# A nanobody interface on a DUF5615 PIN-like protein

This site on the DUF5615 family PIN-like protein from a Flavobacteriales bacterium mixes exposed hydrophobic side chains with amides, backbone groups and charges. A nanobody has to cover the greasy parts without stranding polar groups away from water. Every structure here is a model, and each gain or loss in binding is computed rather than measured.

Target sequence: MKFLVDVCLSREVAGAVAAAQGNCLHWLAIGPDNARDSEIMAWCTTNDHVLITADQDFGSILKYTGAKGPSVILLRTPDHAPATVVPLVLDVIERFAKELKDGCLIAVDERAARLRRLPIE

Starting nanobody: QVQLQESGGGLVQAGGSLRLSCAGSGRTSGIYVMAWFRQAPGKEREFVSSIFWSSDSTVYRDSVKGRFTIARDNAANAVYLQMNSLKPEDTAVYYCAAYDSLDQYRYWGQGTQVTVSS

Computed backbone of the complex, before any changes:
Amino acid sequence: MKFLVDVCLSREVAGAVAAAQGNCLHWLAIGPDNARDSEIMAWCTTNDHVLITADQDFGSILKYTGAKGPSVILLRTPDHAPATVVPLVLDVIERFAKELKDGCLIAVDERAARLRRLPIE
Amino acid sequence: QVQLQESGGGLVQAGGSLRLSCAGSGRTSGIYVMAWFRQAPGKEREFVSSIFWSSDSTVYRDSVKGRFTIARDNAANAVYLQMNSLKPEDTAVYYCAAYDSLDQYRYWGQGTQVTVSS
Repeated sequence: MKFLVDVCLSREVAGAVAAAQGNCLHWLAIGPDNARDSEIMAWCTTNDHVLITADQDFGSILKYTGAKGPSVILLRTPDHAPATVVPLVLDVIERFAKELKDGCLIAVDERAARLRRLPIE
Repeated sequence: QVQLQESGGGLVQAGGSLRLSCAGSGRTSGIYVMAWFRQAPGKEREFVSSIFWSSDSTVYRDSVKGRFTIARDNAANAVYLQMNSLKPEDTAVYYCAAYDSLDQYRYWGQGTQVTVSS
């Protein structure tokens, strides 16, 4: 399973996911720092990558478009430091690998992970 | 380990064209993304274009869309960048890069100078 980390999260987050799961790219490896959210999502869909982000707009885009992908891991933590984010991301990947392959949105913080299957509504 | 070598830079008048090439050698099974970056004097290195190896999906910096085309040679670990309608602001050292997610490293070439005169 392949992962893409959005620009709002550090390259260190992408490195940690890659070390634990294998294939993980940071968006800045393949695109400009001012890419539109829709461009990042389209790339993830085309290239079968799960998107890891803290940008809440990706959840709204999935809902508005009714898209069946990409799967999104959405961080709802107060900070985006790797020490905060990495444990949560790795836990979600381990627990929900099947759902992430099938298409879902997972909103996660330190208390809970909430899953919605795609397409939303 | 991957080694990258750029070629095709030079001096060209505004409105002209150049084709940059980047040849890769060494370990080839781990190359996932090949990209072009550029750095003008006194500026930070910036993304120009990329190609994802498994699907040929391309990404472009907005300022070069429609003027630049990245493509790969399917038979080789090589990419090229066709640069058309060149402008003085395209003047920079152009670097080829490869990202090998299996090794978690980005490999860089030495760069090739592109100078666009007005």

Numbering runs sequentially along each chain, not by an antibody scheme. Each candidate is made from the working design, the best so far, and its changes are dropped unless stated otherwise.

## Around target Ala29 and Ile30

The first candidate has phenylalanine in place of Tyr99, a CDR3 residue resting on target Leu25 and Ala29. It is predicted to fall far short of the starting design. The ring keeps both contacts, so the hydroxyl's polarity or extra reach may matter.

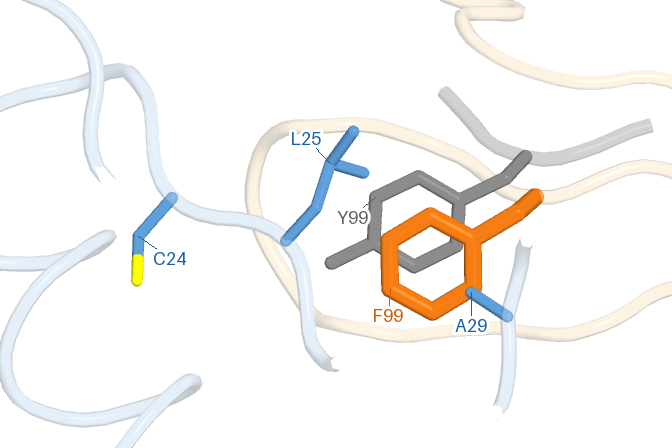
Phenylalanine in place of Tyr99 near target Leu25 and Ala29, with the old side chain gray, the new one orange and target residues blue. The close-ups each come from a single predicted structure, whose polar contacts are dashed; some don't hold up in repeat predictions, and the text doesn't count them.

The next combines valine in place of Tyr99 with tryptophan in place of Val33, which lies against target Leu25 and Ile30. The model says the pair greatly weakens the interface. No reliable binding pose emerges, perhaps because one change crowds the patch while the other leaves a gap.

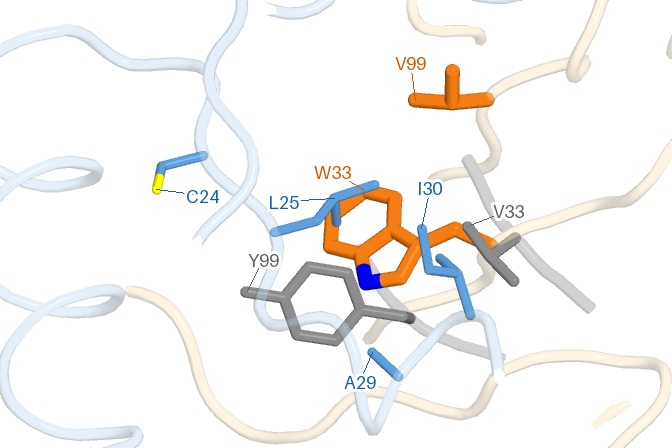
Tryptophan at 33 and valine at 99, near target Leu25, Ala29 and Ile30.

Ser50 touches target Ile30 and hydrogen-bonds to its backbone, while Ser101 grazes target Asn23 through Leu25. With phenylalanine in place of Ser50 and threonine in place of Ser101, the nanobody is expected to bind far more weakly. Its placement becomes uncertain. Phenylalanine cannot make serine's hydrogen bond, though neither change is tested alone.

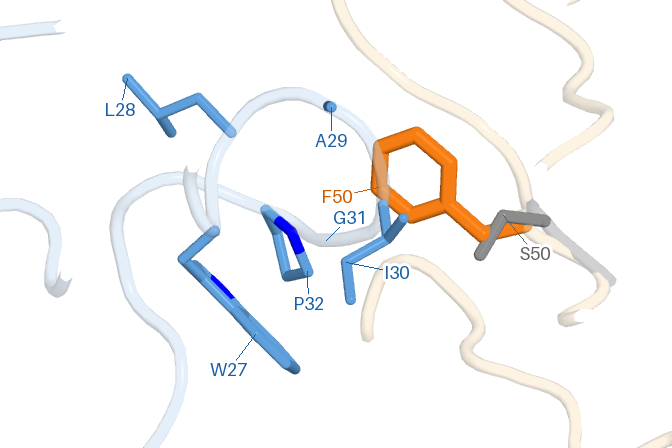
Phenylalanine in place of Ser50, overlaid on the earlier pose near target Ile30.

Histidine in place of Ala35 alters a residue that only brushes target Ala29. This candidate badly underperforms the working design in the prediction. It finds no dependable pose, suggesting too little room for a ring.

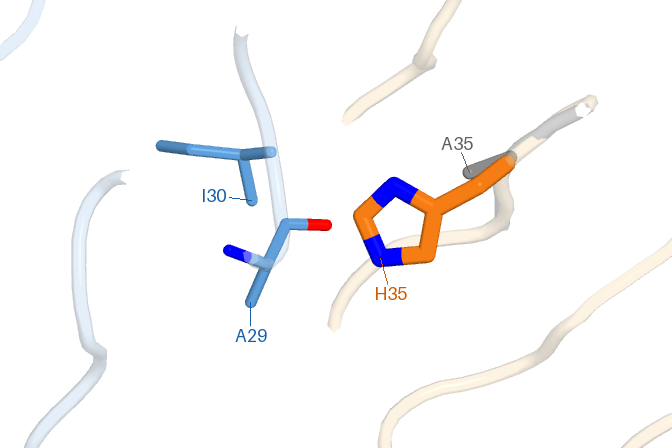
Histidine in place of Ala35, overlaid on the earlier pose near target Ala29 and Ile30.

Isoleucine in place of Leu102 changes a CDR3 residue with no lasting target contact. The modelled interface weakens. Isoleucine makes no steady contact either, so the contacts do not explain the loss.

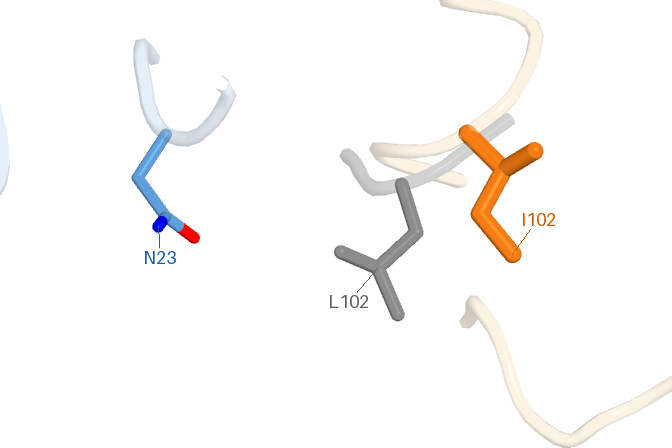
Isoleucine in place of Leu102, with target Asn23.

Isoleucine in place of Val33 adds a carbon at the contact with target Leu25 and Ile30. Predicted binding is weaker. Ile33 keeps only Leu25, and new contacts between binder Tyr105 and target Ala29 do not compensate. Valine's size seems to suit this spot.

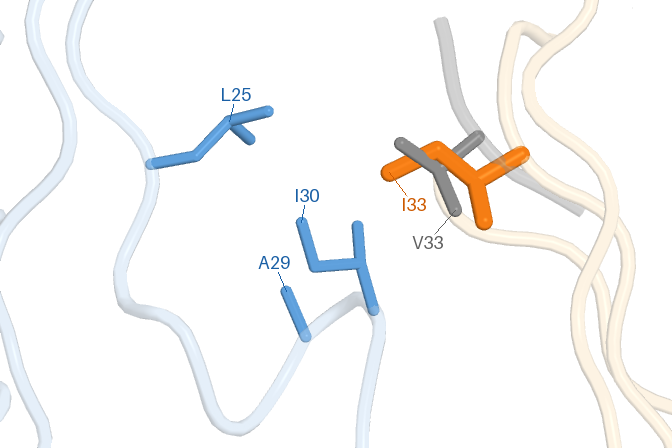
Isoleucine in place of Val33, near target Leu25, Ala29 and Ile30.

Phenylalanine in place of Ser50, beside target Ile30, now accompanies leucine in place of Tyr99, beside target Leu25 and Ala29. The computed performance is far below the working design's. The model cannot place the binder with confidence, as in the earlier Phe50 candidate.

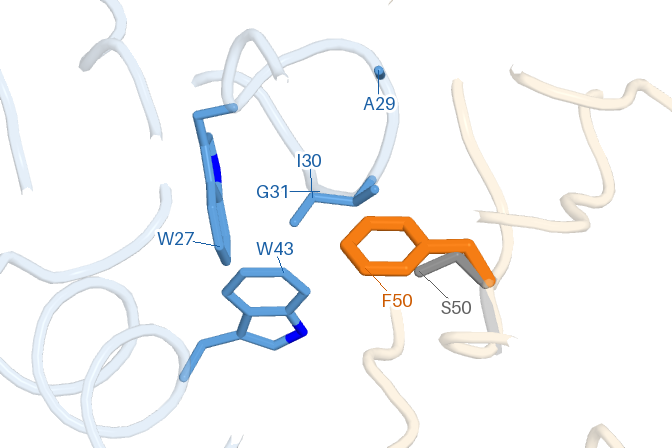
Phenylalanine in place of Ser50, overlaid on the earlier pose near target Ile30 and Trp43.

Lysine in place of Arg106 keeps a positive charge close to target Arg11. The model says this weakens the interface. The like charges remain neighbors, while binder Tyr99 leaves target Leu25 and hydrogen-bonds to Arg11. The lost packing may outweigh the new bond.

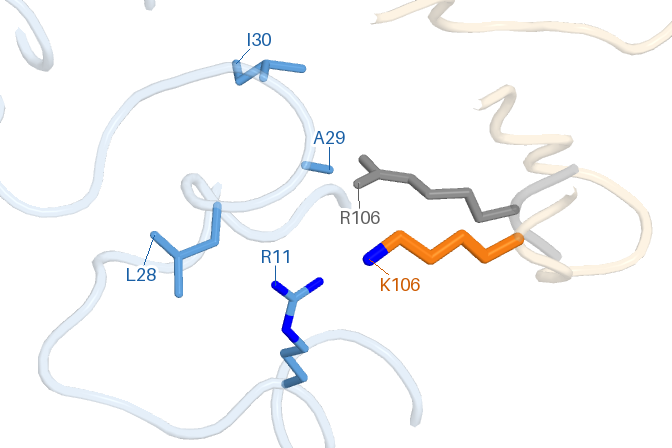
Lysine in place of Arg106, near target Arg11 and Leu28.

## Target Leu25 and its polar rim

Tyrosine in place of Phe52 modifies the CDR2 ring that sits against target Leu25, Trp43, Asn47 and His49. This candidate is predicted to bind more strongly and becomes the working design. The ring's partners are unchanged, so the contacts offer no clear reason, although a hydroxyl may suit this partly polar setting.

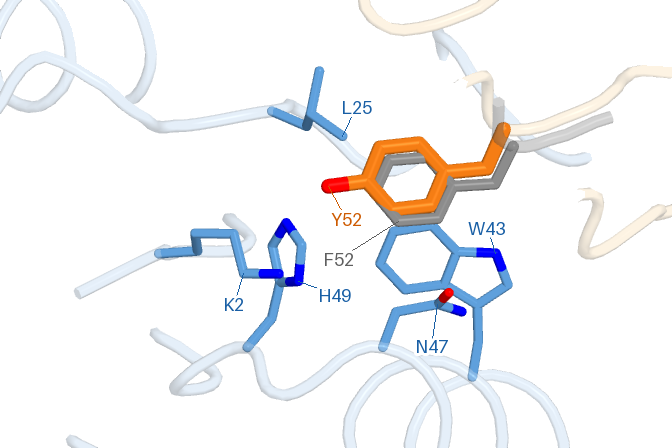
Tyrosine in place of Phe52, among target Leu25, Trp43, Asn47 and His49.

Aspartate in place of Val33, on target Leu25 and Ile30, comes with phenylalanine in place of Tyr99, now touching only target Ala29. The binder bearing both is predicted to do far worse. No convincing pose is found. Burying a carboxylate is probably costly, and Phe99 is already unfavorable alone.

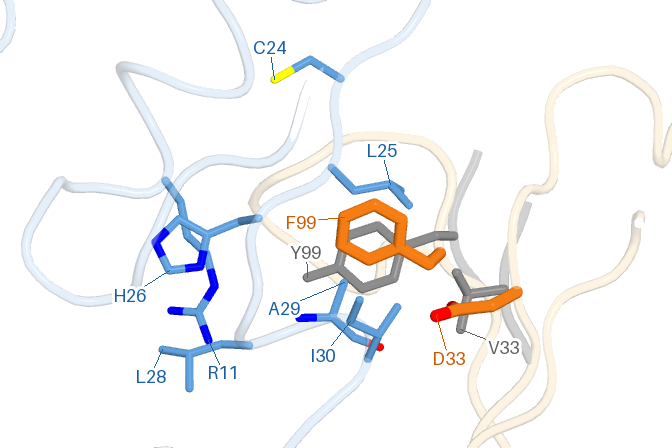
Aspartate at 33 and phenylalanine at 99, overlaid on the earlier pose near target Leu25, Ala29 and Ile30.

Another candidate has aspartate in place of Ser54, which lacks a steady partner, and tryptophan in place of Tyr99, on target Ala29. The model says the interface strengthens, and both changes are kept. Asp54 forms a salt bridge with target Lys2, and Trp99 spreads across target Arg11, His26 and Ala29, while binder Tyr32 loses its contacts. Either the charge pair or the broader ring could account for the gain.

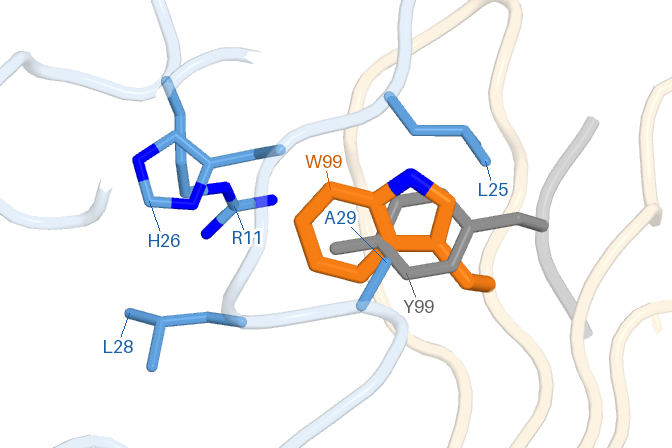
Tryptophan in place of Tyr99, near target Arg11, His26 and Ala29.

Glutamine in place of Tyr32 and valine in place of Leu102 alter residues currently without steady contacts. With them comes threonine in place of Ser57, a hydrogen-bond partner of target Asn47. The expected result is a stronger binder, and all three enter the working design. Gln32 hydrogen-bonds to target Asn23 and touches Leu25, Thr57 keeps the Asn47 bond, and binder Val59 regains contact with target Trp27. Trp99 retains only target Ala29. Re-engaging Asn23 may help, but the credit cannot be divided.

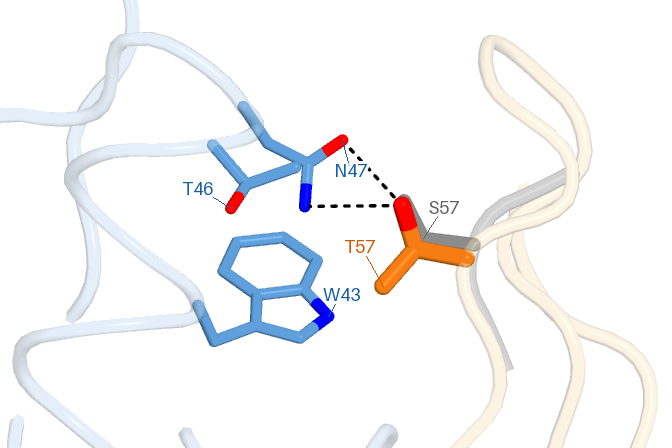
Threonine in place of Ser57, near target Trp43, Thr46 and Asn47.

Phenylalanine in place of Ser50 and methionine in place of Trp99 alter the contacts with target Ile30 and Ala29, respectively. The candidate trails the working design by a wide computed margin. Its pose is unresolved, again consistent with crowding at 50, though the lost ring at 99 may contribute.

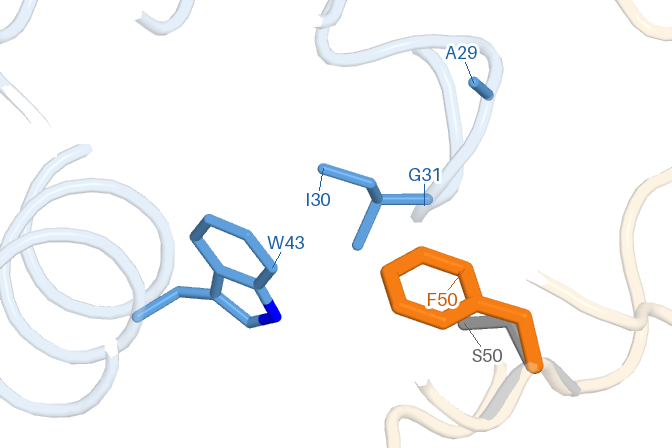
Phenylalanine in place of Ser50, overlaid on the earlier pose near target Ala29 and Ile30.

## The face formed by target Trp43 and Asn47

Leucine in place of Tyr52, the ring on target Leu25, Trp43, Asn47 and His49, is paired with threonine in place of Tyr105, which has no stable partner. The modelled interface weakens sharply. Leu52 reaches only Trp43, and binder Ser55 loses its bond to Asn47. Leucine probably cannot span the surface that a flat ring covers.

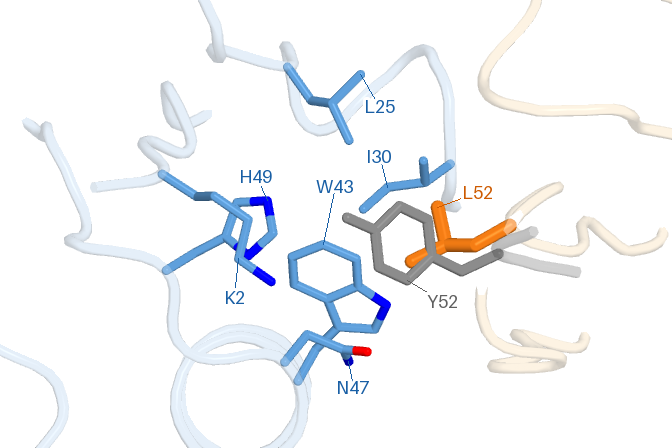
Leucine in place of Tyr52, among target Leu25, Trp43, Asn47 and His49.

Valine in place of Tyr52 comes with asparagine in place of Asp54, the partner of target Lys2, and aspartate in place of Thr57, the partner of target Asn47. Predicted binding is much weaker. Val52 touches only target Leu25, the salt bridge disappears, and hydrogen bonds to target Asn23 and Asn47 are lost. New contacts from binder Thr58 and Val59 to target Trp43 apparently cannot make up the difference.

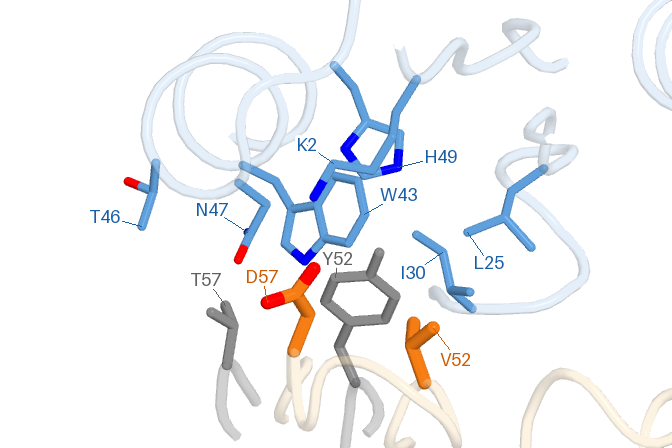
Valine at 52 and aspartate at 57, near target Leu25, Trp43 and Asn47.

Threonine in place of Tyr52 and glutamate in place of Asp54 alter the same ring and the bridge to target Lys2. The binder bearing them is predicted to underperform the working design. Thr52 contacts only target Trp43, though with a hydrogen bond that may soften the loss. Glu54 makes no bridge, hinting that geometry matters as well as charge.

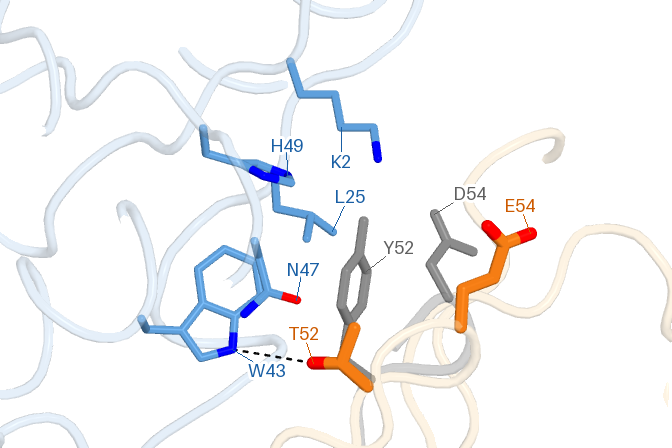
Threonine at 52 and glutamate at 54, near target Lys2 and Trp43.

Phenylalanine in place of Tyr52 accompanies histidine in place of Arg106, which lies near target Arg11 and now hydrogen-bonds to the backbone of target Leu28. The model says the interface is far weaker, and it settles on no trustworthy pose. Earlier Phe52 designs do dock, so losing the arginine plausibly adds to the cost of losing the hydroxyl.

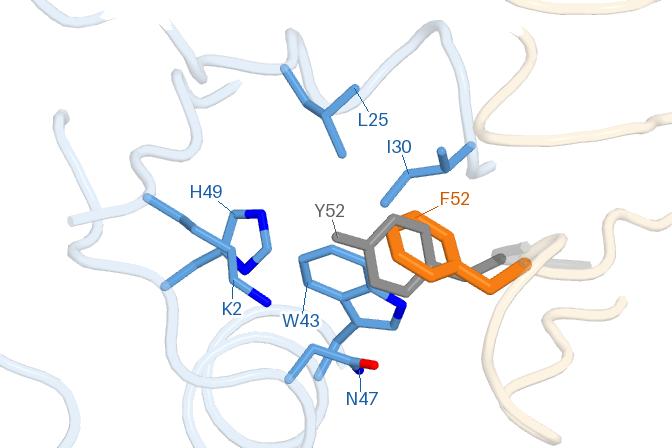
Phenylalanine in place of Tyr52, overlaid on the earlier pose near target Trp43 and His49.

Serine in place of Tyr52, asparagine in place of Ser55 and aspartate in place of Thr57 all change neighbors of target Asn47. Much weaker binding is expected. Asp57 still hydrogen-bonds to Asn47, but Asn55 scarcely reaches it, Ser52 merely skims target Trp43, and Gln32 loses its bond to target Asn23. The missing ring is a likely contributor.

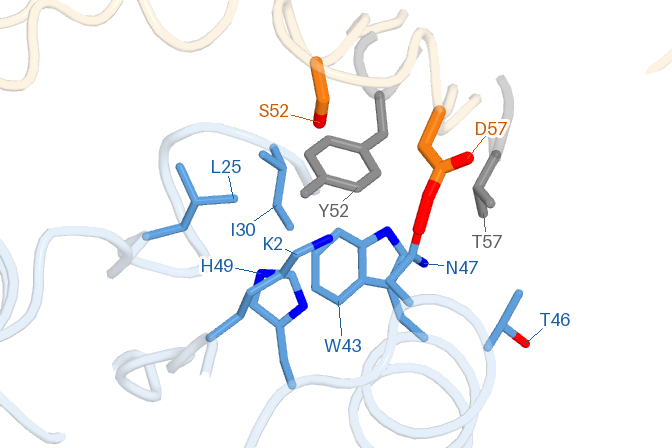
Serine at 52 and aspartate at 57, near target Trp43 and Asn47.

Alanine in place of Val33, phenylalanine in place of Ser55 and serine in place of Val59 alter contacts with the target's Leu25–Ile30 pair, Asn47 and Trp27, respectively. This candidate does far worse than the working design in the prediction. Its position on the target is uncertain, possibly because it gives up both hydrophobic packing and a hydrogen bond.

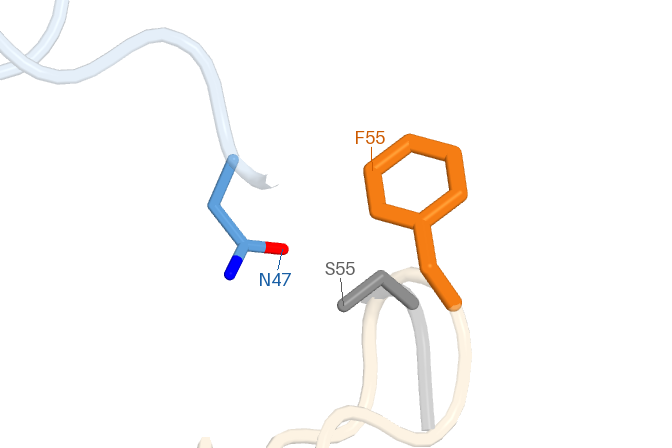
Phenylalanine in place of Ser55, overlaid on the earlier pose near target Asn47.

## The whole interface

The best design carries Gln32, Tyr52, Asp54, Thr57, Trp99 and Val102. It is predicted to bind far better than the starting nanobody, with a confidently modelled interface.

Final sequence: QVQLQESGGGLVQAGGSLRLSCAGSGRTSGIQVMAWFRQAPGKEREFVSSIYWDSDTTVYRDSVKGRFTIARDNAANAVYLQMNSLKPEDTAVYYCAAWDSVDQYRYWGQGTQVTVSS

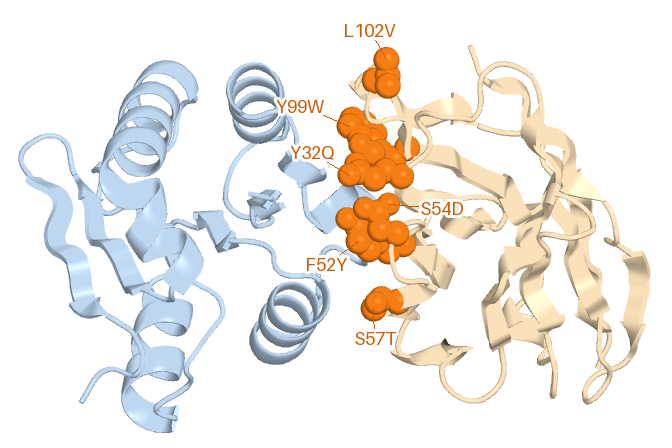
The final complex, with the target pale blue, the binder pale orange and side chains that differ from the start as orange spheres.

The predictions favor a closely fitted hydrophobic center. Binder Val33 covers target Leu25 and Ile30, framework Phe47 lies along target Ile30 through Pro32, and Val59 meets target Trp27. Aromatic side chains with a polar group are preferred at 52 and 99: tyrosine against target Trp43 and its neighbors, and tryptophan or tyrosine over target Ala29.

Around that center, the favored design uses small hydroxyl side chains at 50 for the target's Ile30 backbone and at 55 and 57 for its Asn47. Gln32 pairs with target Asn23, Asp54 with target Lys2, Asp62 with target Arg36, and Arg106 with the target's Leu28 backbone. Of the retained changes, only Tyr52 shows its benefit in isolation.

The predictions argue against bulk at 35 or 50, resizing or charging Val33, phenylalanine at 99, and removing the ring at 52 or 99, although several of these warnings rest on combined changes.